Nanobody variants against a DUF3848 domain-containing protein

The target is a DUF3848 domain-containing protein from Lachnospiraceae.

Target sequence: MEEKIQSLYQKLRDISALYLIYRMQNNVEQVKKIIPEIQEFVLWFLDENRFGVEEELYQGMCQNIIVILDDILQAMEQEDIVLLHDAVAYGLMEYLQLFVEEEQEEGTDDNL

Starting nanobody, numbered sequentially rather than by an antibody scheme: EVQLVESGGGLVQAGGSLRLSCVASGITVGRAILAWYRQPPGNERDWVATIVLRFTRYADSVKGRFTVSRDNAKNTLYLQMNSLEPEDTATYYCWDLLNEIWGQGTLVTVSS

Backbone model:
Amino acid sequence: MEEKIQSLYQKLRDISALYLIYRMQNNVEQVKKIIPEIQEFVLWFLDENRFGVEEELYQGMCQNIIVILDDILQAMEQEDIVLLHDAVAYGLMEYLQLFVEEEQEEGTDDNL
Amino acid sequence: EVQLVESGGGLVQAGGSLRLSCVASGITVGRAILAWYRQPPGNERDWVATIVLRFTRYADSVKGRFTVSRDNAKNTLYLQMNSLEPEDTATYYCWDLLNEIWGQGTLVTVSS
Repeated sequence: MEEKIQSLYQKLRDISALYLIYRMQNNVEQVKKIIPEIQEFVLWFLDENRFGVEEELYQGMCQNIIVILDDILQAMEQEDIVLLHDAVAYGLMEYLQLFVEEEQEEGTDDNL
Repeated sequence: EVQLVESGGGLVQAGGSLRLSCVASGITVGRAILAWYRQPPGNERDWVATIVLRFTRYADSVKGRFTVSRDNAKNTLYLQMNSLEPEDTATYYCWDLLNEIWGQGTLVTVSS
């Protein structure tokens, strides 16, 4: 599962980067192609308290993931590329990041 | 093949109740990410409710009046609608995230 989460995170990061680089590049069809992976992660997260955190915190995280999912669904239905980008980059990817290590934290030349 | 068939729509007076059904084939309702949407005449589809595993979420406009449930033995999703208002008049659709499939819809008309 962790390898699948890493792969999904990278795909969404690439989609988000293209959206930003090409000034609101249409992201709807790209996200549609990876819906099976998004669903697998969401079902996996919601099925069990994987962090072993306090149950009230876990329930809050689950409710937030459902909100993010609903935003993605609405964005794809309405072809709202701004909402879709926000729900992915500032919602779903933050939850995926909890299960991956940032192996691409290569410093730029600007950082020492 | 995945199919979703909505039923239970009709004409009802304001303040009345109605229960919509969405019979699924090709997916297992208890393990799917499902939603109800509605399309008022001449308007865009609006999100109504989402159900995934044990979690449900509702649009503010229907919260407290509508309830989503399912019967896994019949592989059927339900929308119980109470305290209906003329503004609830719409064609109601169930939606399956993974296959991006809508049903054919069922019309609900709420008269004063």

All structures and outcomes below are computed by a structural model, and none has been verified by experiment.

1. Val52→Ile in CDR2 and Leu97→Arg in CDR3 give a large predicted loss against the starting design, which remains the running best. The variant has no reliable pose. Val52 lay against target Leu46 and Ile66, and Leu97 against target Ile35 and Leu73. A charged arginine may be poorly suited to that hydrophobic patch, though the two swaps cannot be separated.

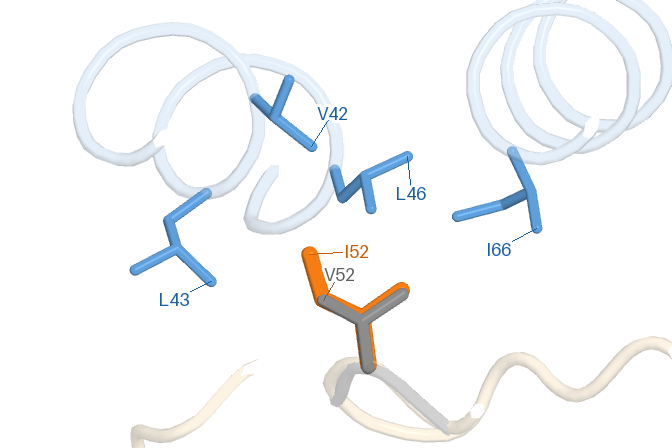
Val52→Ile laid onto the earlier pose near target Leu46 and Ile66, with the old side chain gray, the new one orange and target residues blue. In every panel, a dashed line is a polar contact in that particular model; the text goes by what most predictions agree on, which may be fewer bonds.

2. Phe55→Tyr in CDR2 with Glu100→Gln in CDR3 brings a predicted gain, and both swaps enter the running best. Tyr55 keeps the ring's contacts with target Leu46, Gln59, Cys62 and Ile66 and adds a hydrogen bond to Gln59. Gln100 still rests on target Lys32 and now bonds to its backbone, while binder Arg54 gains a bond to the backbone of target Asp47. Any of these polar contacts could contribute.

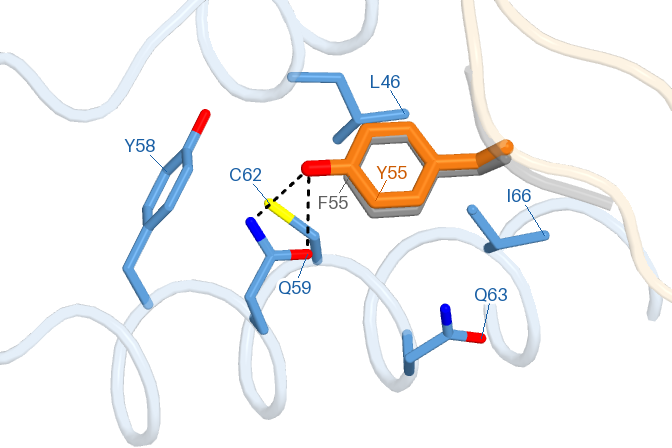
Phe55→Tyr with target Leu46, Gln59, Cys62 and Ile66.

3. With Leu53→Phe and Tyr55→Ser in CDR2 and Gln100→Glu in CDR3, the predicted loss is large. No dependable pose emerges, and the swaps are dropped. Leu53 fitted against target Leu43, Leu46 and Asp47, where a rigid ring may be awkward, and serine offers little of the surface that Tyr55 did. Glu100 was tolerated in the starting design, making it a less likely cause.

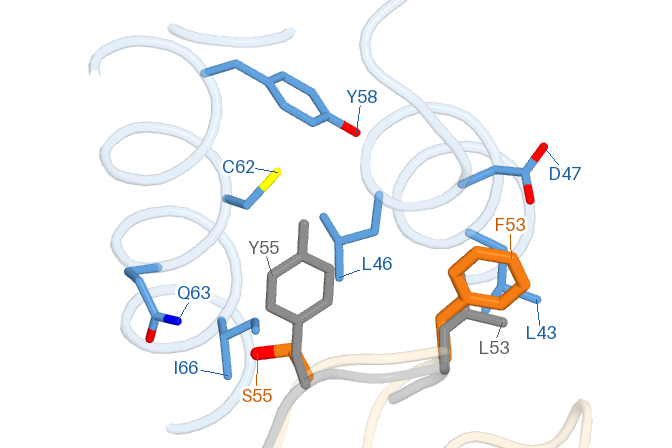
Tyr55→Ser and Leu53→Phe laid onto the earlier pose beside target Leu43, Leu46, Asp47 and Ile66.

4. Thr50→Asn and Tyr55→Ile in CDR2, together with Trp95→Tyr in CDR3, produce a large predicted loss, leaving the running best unchanged. The model cannot place the variant with confidence. The swaps replace the hydroxyls through which Thr50 bonded to target Asp70 and Tyr55 to target Gln59, and shrink the ring that met target Leu73. Which change matters most is unresolved.

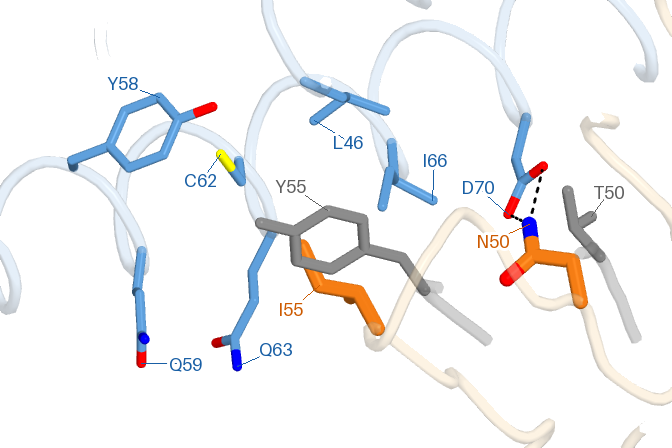
Tyr55→Ile and Thr50→Asn with target Leu46, Gln59, Ile66 and Asp70.

5. A single CDR3 swap, Leu97→Phe, yields a predicted gain and is carried forward. Leucine reached target Ile35 and Leu73; phenylalanine keeps these and extends to Ile38, Gln39 and Leu69. The broader ring probably fills this mostly hydrophobic patch between target helices more completely. Binder Gln100 loses its contacts with target Lys32, so the gain does not depend on them.

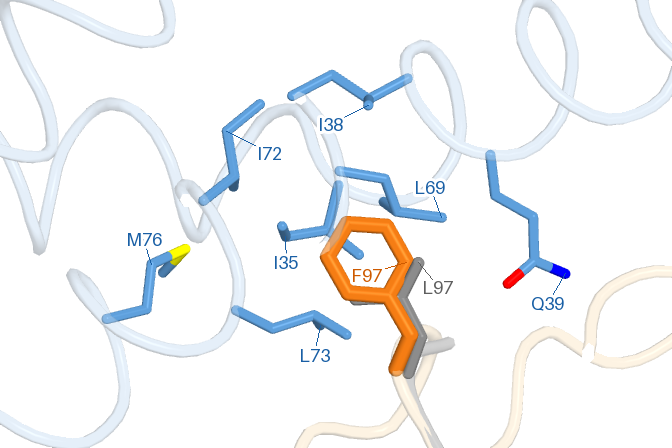
Leu97→Phe among target Ile35, Ile38, Gln39, Leu69 and Leu73.

6. Ile33→Met in CDR1 and Leu53→Met in CDR2 lead to a large predicted loss, and neither is kept. Met53 retains the leucine's partners, but Met33 gives up target Gln39 and Val42 and holds only Leu69. Binder Phe97 also slips off target Leu69, and Arg54 loses its bond to the target Asp47 backbone. The contacts suggest that flexible methionine is a poor substitute for branched Ile33, although that swap is not tested alone.

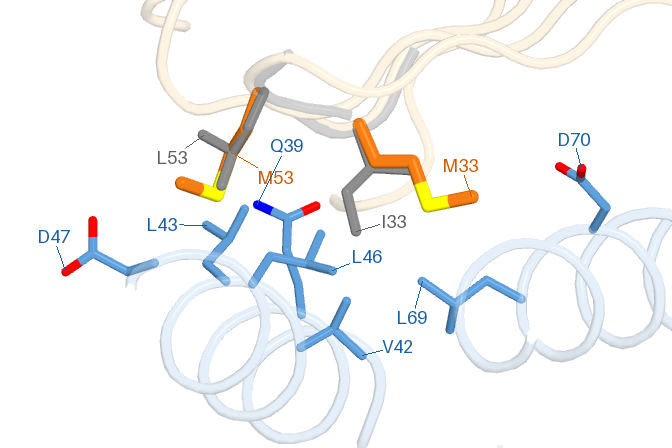
Ile33→Met and Leu53→Met with target Gln39, Val42, Leu43, Leu46 and Leu69.

7. Ala35→Leu in CDR1, Tyr55→Asn in CDR2 and Trp95→Val in CDR3 together make a predicted gain and become part of the running best. Leu35 sits against target Leu73, which alanine only grazed, while position 95 is marginal there both before and after. Asn55 keeps target Leu46 and Ile66 but releases Gln59 and Cys62. Elsewhere, framework Tyr37 reaches target Leu73, framework Arg45 forms a salt bridge with target Glu77, and Thr50 meets target Ile66. Closer seating along this target helix may outweigh the lost ring, but no single swap can take the credit.

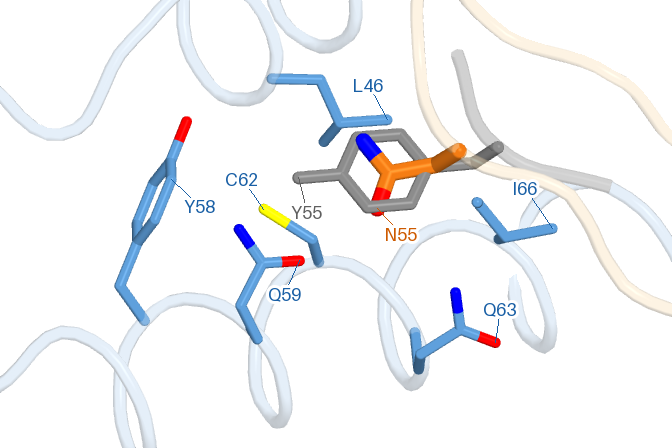
Tyr55→Asn with target Leu46, Gln59, Cys62 and Ile66.

8. The variant with Ile33→Ser and Leu35→Met in CDR1 and Phe97→Leu in CDR3 shows a large predicted loss and is set aside. The nanobody adopts a different pose, with Ser33 bonding to target Asn64, Met35 against Gly60 and Asn64, and Leu97 against Leu57 and Met61. In the running best these positions cover the patch around target Val42, Leu69 and Leu73. Removing hydrophobic bulk there plausibly weakens the preference for the original site.

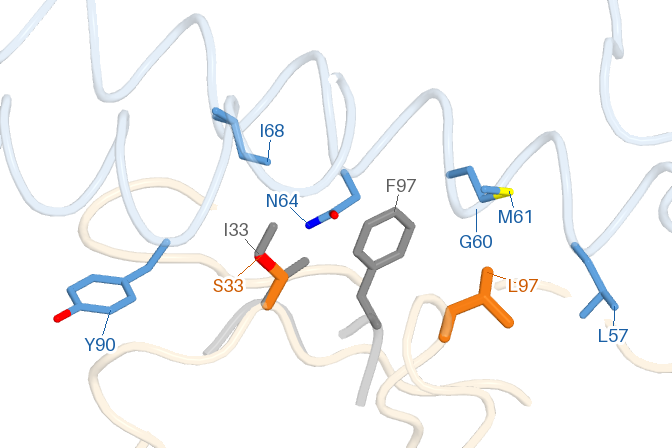
Phe97→Leu and Ile33→Ser, with the old binder laid onto the new pose near target Leu57, Met61 and Asn64.

9. For Arg54→Lys and Asn55→Ile, both in CDR2, the result is a predicted loss, so the running best stands. Lysine keeps the charge but finds no stable partner, whereas arginine bonded to the target Asp47 backbone. Ile55 adds target Cys62 to Leu46 and Ile66, yet neighboring Thr56 loses its backbone hydrogen bond to target Gln63. The extra hydrophobic contact apparently does not offset the loop's lost polar contacts.

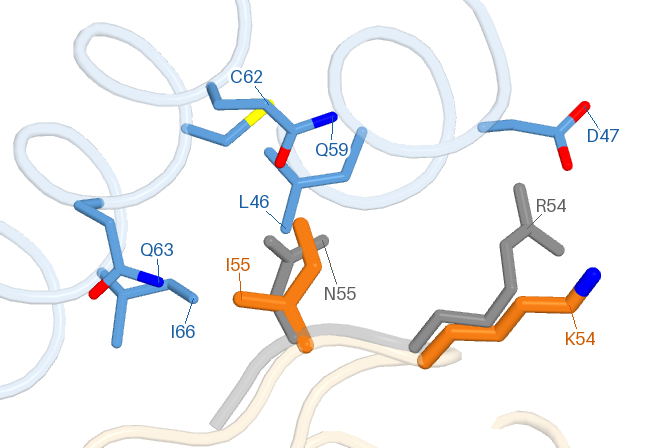
Asn55→Ile and Arg54→Lys with target Leu46, Asp47, Cys62, Gln63 and Ile66.

10. Arg31→Asn in CDR1 and Asn55→Tyr in CDR2 leave the prediction essentially unchanged and are not adopted. Arg31, which paired with target Asp47 in the starting design, by now only brushes Gln39 and Leu43, as does Asn31. Tyr55 recovers target Cys62 and the hydrogen bond to Gln59, but the bond from the Thr56 backbone to target Gln63 disappears. These changes may roughly cancel.

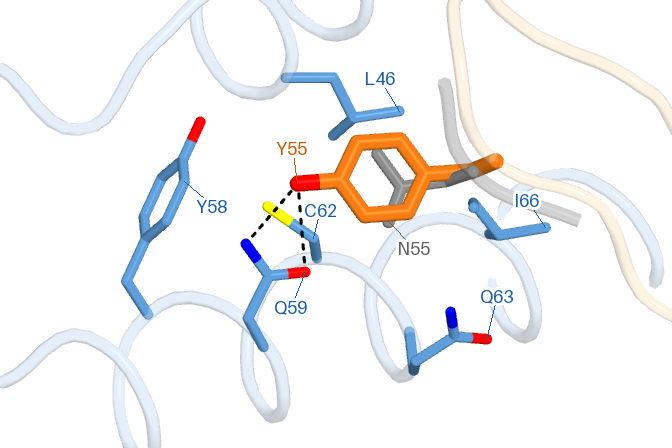
Asn55→Tyr with target Leu46, Gln59, Cys62, Gln63 and Ile66.

11. Combining Ile33→Tyr in CDR1 with Thr50→Val and Asn55→Ser in CDR2 causes a large predicted loss, and the variant is discarded. The pose changes: Tyr33 lies on target Gly60 and Met61 and bonds to the Leu57 backbone, Val50 skims target Leu57, and Ser55 has no lasting contact. Tyrosine may be too bulky for the place Ile33 held beside target Val42 and Leu69. Valine matches threonine's shape but cannot make its hydrogen bond to target Asp70.

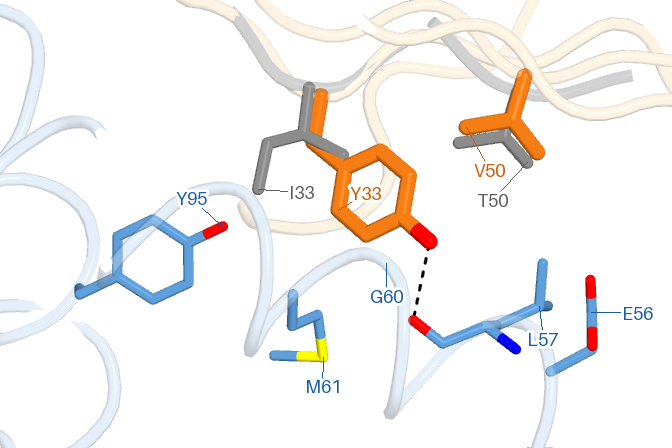
Ile33→Tyr and Thr50→Val, with the old binder laid onto the new pose near target Leu57, Gly60 and Met61.

12. The CDR2 swaps Thr50→Leu and Leu53→Gln register a predicted loss and are not retained. Leu50 still meets target Ile66 but cannot bond to Asp70, which framework Tyr37 takes up instead. Polar Gln53 leaves target Leu46 and only grazes Leu43 and Asp47. Framework Trp47 shifts from target Asp70 to Ile66, while binder Ile33 loses target Leu69 and Val52 loses target Ile66. The interface seems to rearrange at the expense of its hydrophobic center.

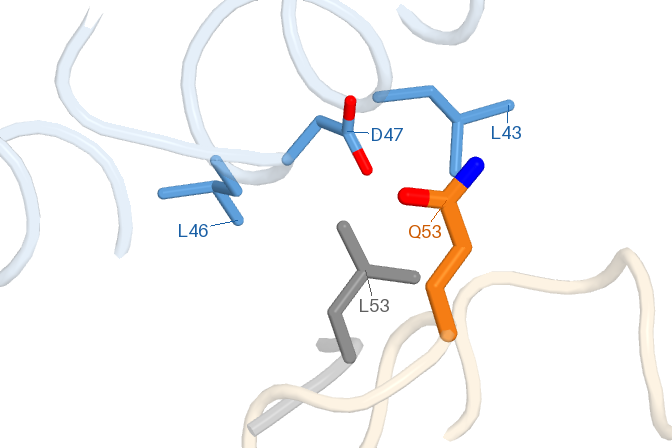
Leu53→Gln with target Leu43, Leu46 and Asp47.

13. Arg31→Asp and Leu35→Ala, both in CDR1, amount to a predicted loss; the running best holds. Position 31 stays peripheral, but Ala35 no longer reaches target Leu73, and binder Val52 comes off target Ile66. New bonds from framework Tyr37 and Trp47 to target Asp70, and contact between binder Val95 and target Leu73, do not compensate. The missing leucine is a plausible cause, though repulsion between Asp31 and target Asp47 could also contribute.

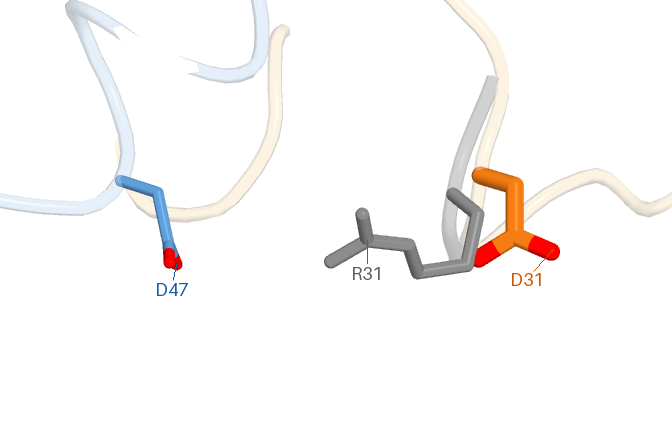
Arg31→Asp near target Asp47.

14. Arg31→Leu and Leu35→Val in CDR1, plus Thr56→Asn in CDR2, come out as a large predicted loss and go no further. The variant's placement is uncertain. Valine may fall short of target Leu73, but alanine is shorter still and allowed a pose. Arg31 was marginal and Thr56 bonded through its backbone, so the old contacts do not explain a loss of this size.

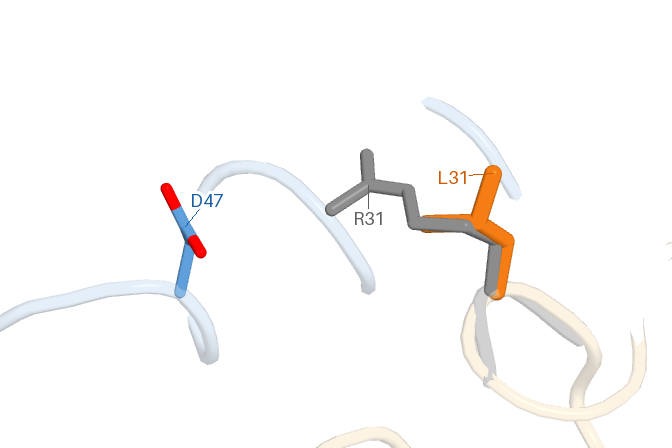
Arg31→Leu laid onto the earlier pose near target Asp47.

15. Thr56→Ser alone, in CDR2, makes no appreciable predicted difference, and threonine stays. The backbone hydrogen bond to target Gln63 survives, as expected for a contact that does not use the side chain. Neighboring Asn55 loses target Leu46 at no evident cost.

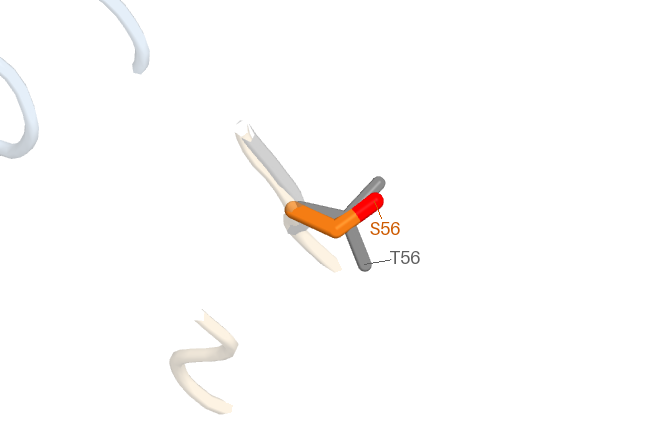
Thr56→Ser, with no target residue close enough to be drawn.

16. With Thr56→Trp at the same CDR2 position, the prediction stays about level, and the running best is unchanged. The backbone bond to target Gln63 persists, although binder Val52 loses target Ile66. Tolerance of both serine and tryptophan suggests that this side chain points away from the target.

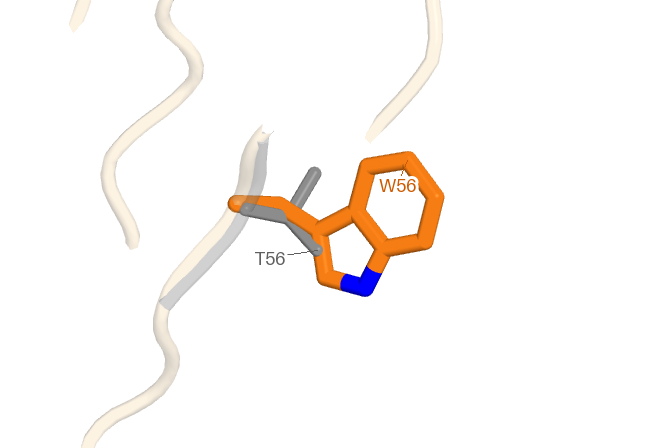
Thr56→Trp, with no target residue near enough to appear.

17. Leu35→Gln in CDR1, Thr50→Gln in CDR2 and Phe97→Leu in CDR3 result in a large predicted loss and are rejected. No convincing pose is found. In the earlier pose, the swaps would put a polar amide against target Leu73, lengthen the side chain beside Ile66 and Asp70, and remove the ring that reaches Ile38, Leu69 and Ile72. Each could weaken the fit.

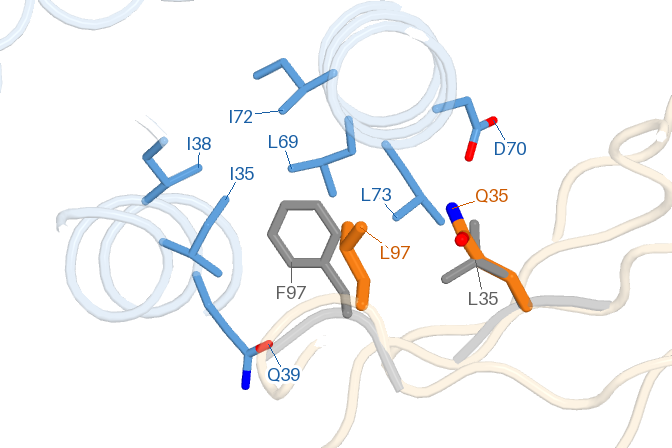
Phe97→Leu and Leu35→Gln laid onto the earlier pose among target Ile35, Ile38, Leu69, Ile72 and Leu73.

18. On its own, Thr50→Lys in CDR2 gives a large predicted loss, so Thr50 is retained. The model finds no trustworthy pose. Lysine might seem a natural partner for target Asp70, but threonine bonds to it at short range while also resting on Ile66. The site probably needs both compactness and a hydroxyl, which fits the losses in variants carrying Asn, Val, Leu or Gln here.

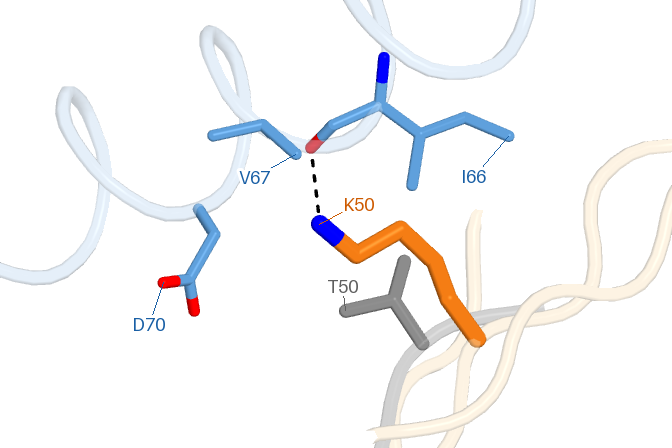
Thr50→Lys with target Ile66, Val67 and Asp70.

The overall best is variant 7, which differs from the start by Ala35→Leu, Phe55→Asn, Trp95→Val, Leu97→Phe and Glu100→Gln. It shows a large predicted gain over the starting design, and its interface is modelled with confidence.

Final sequence: EVQLVESGGGLVQAGGSLRLSCVASGITVGRAILLWYRQPPGNERDWVATIVLRNTRYADSVKGRFTVSRDNAKNTLYLQMNSLEPEDTATYYCVDFLNQIWGQGTLVTVSS

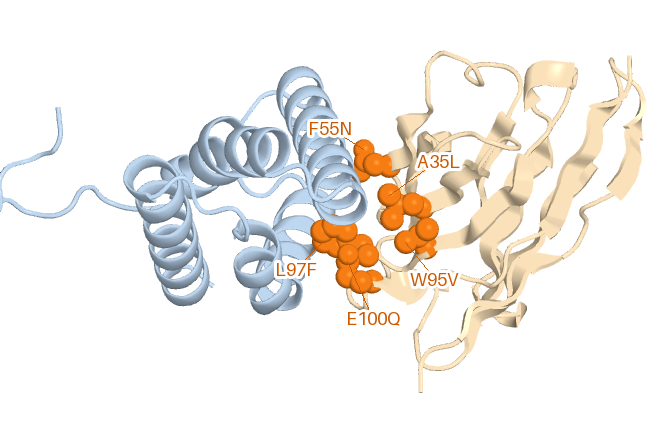
The whole final complex, with the target pale blue, the binder pale orange and side chains that differ from the start as orange spheres.

The predictions favor a binder that covers the hydrophobic face of the target's helices with well-fitted nonpolar side chains. The clearest preference is for an aromatic ring at binder position 97, where phenylalanine meets target Ile35, Ile38, Leu69, Ile72 and Leu73. Support for the other nonpolar positions comes from contacts and combined swaps. Branched Ile33 suits target Val42 and Leu69, Leu35 reaches target Leu73, and Val52 and Leu53 cover the stretch formed by target Leu43, Leu46 and Ile66. Binder Leu98 adds contact with target Pro36 and Gln39.

Among polar contacts, the predictions favor small, hydroxyl-bearing Thr50 facing target Asp70, with Arg57 forming a salt bridge to the same residue. Arg54 and the backbone of position 56 hold CDR2 to target Asp47 and Gln63, while framework Arg45 and Trp102 engage target Glu77. There appears to be room for Asn or Tyr at binder position 55, Arg or Asn at 31, and small or large side chains at 56.

The changes to avoid, on these predictions, are replacing Thr50, especially with lysine, and combinations that reshape Ile33, shrink Leu35 or Phe97, or put polar or charged side chains against the target's hydrophobic patches.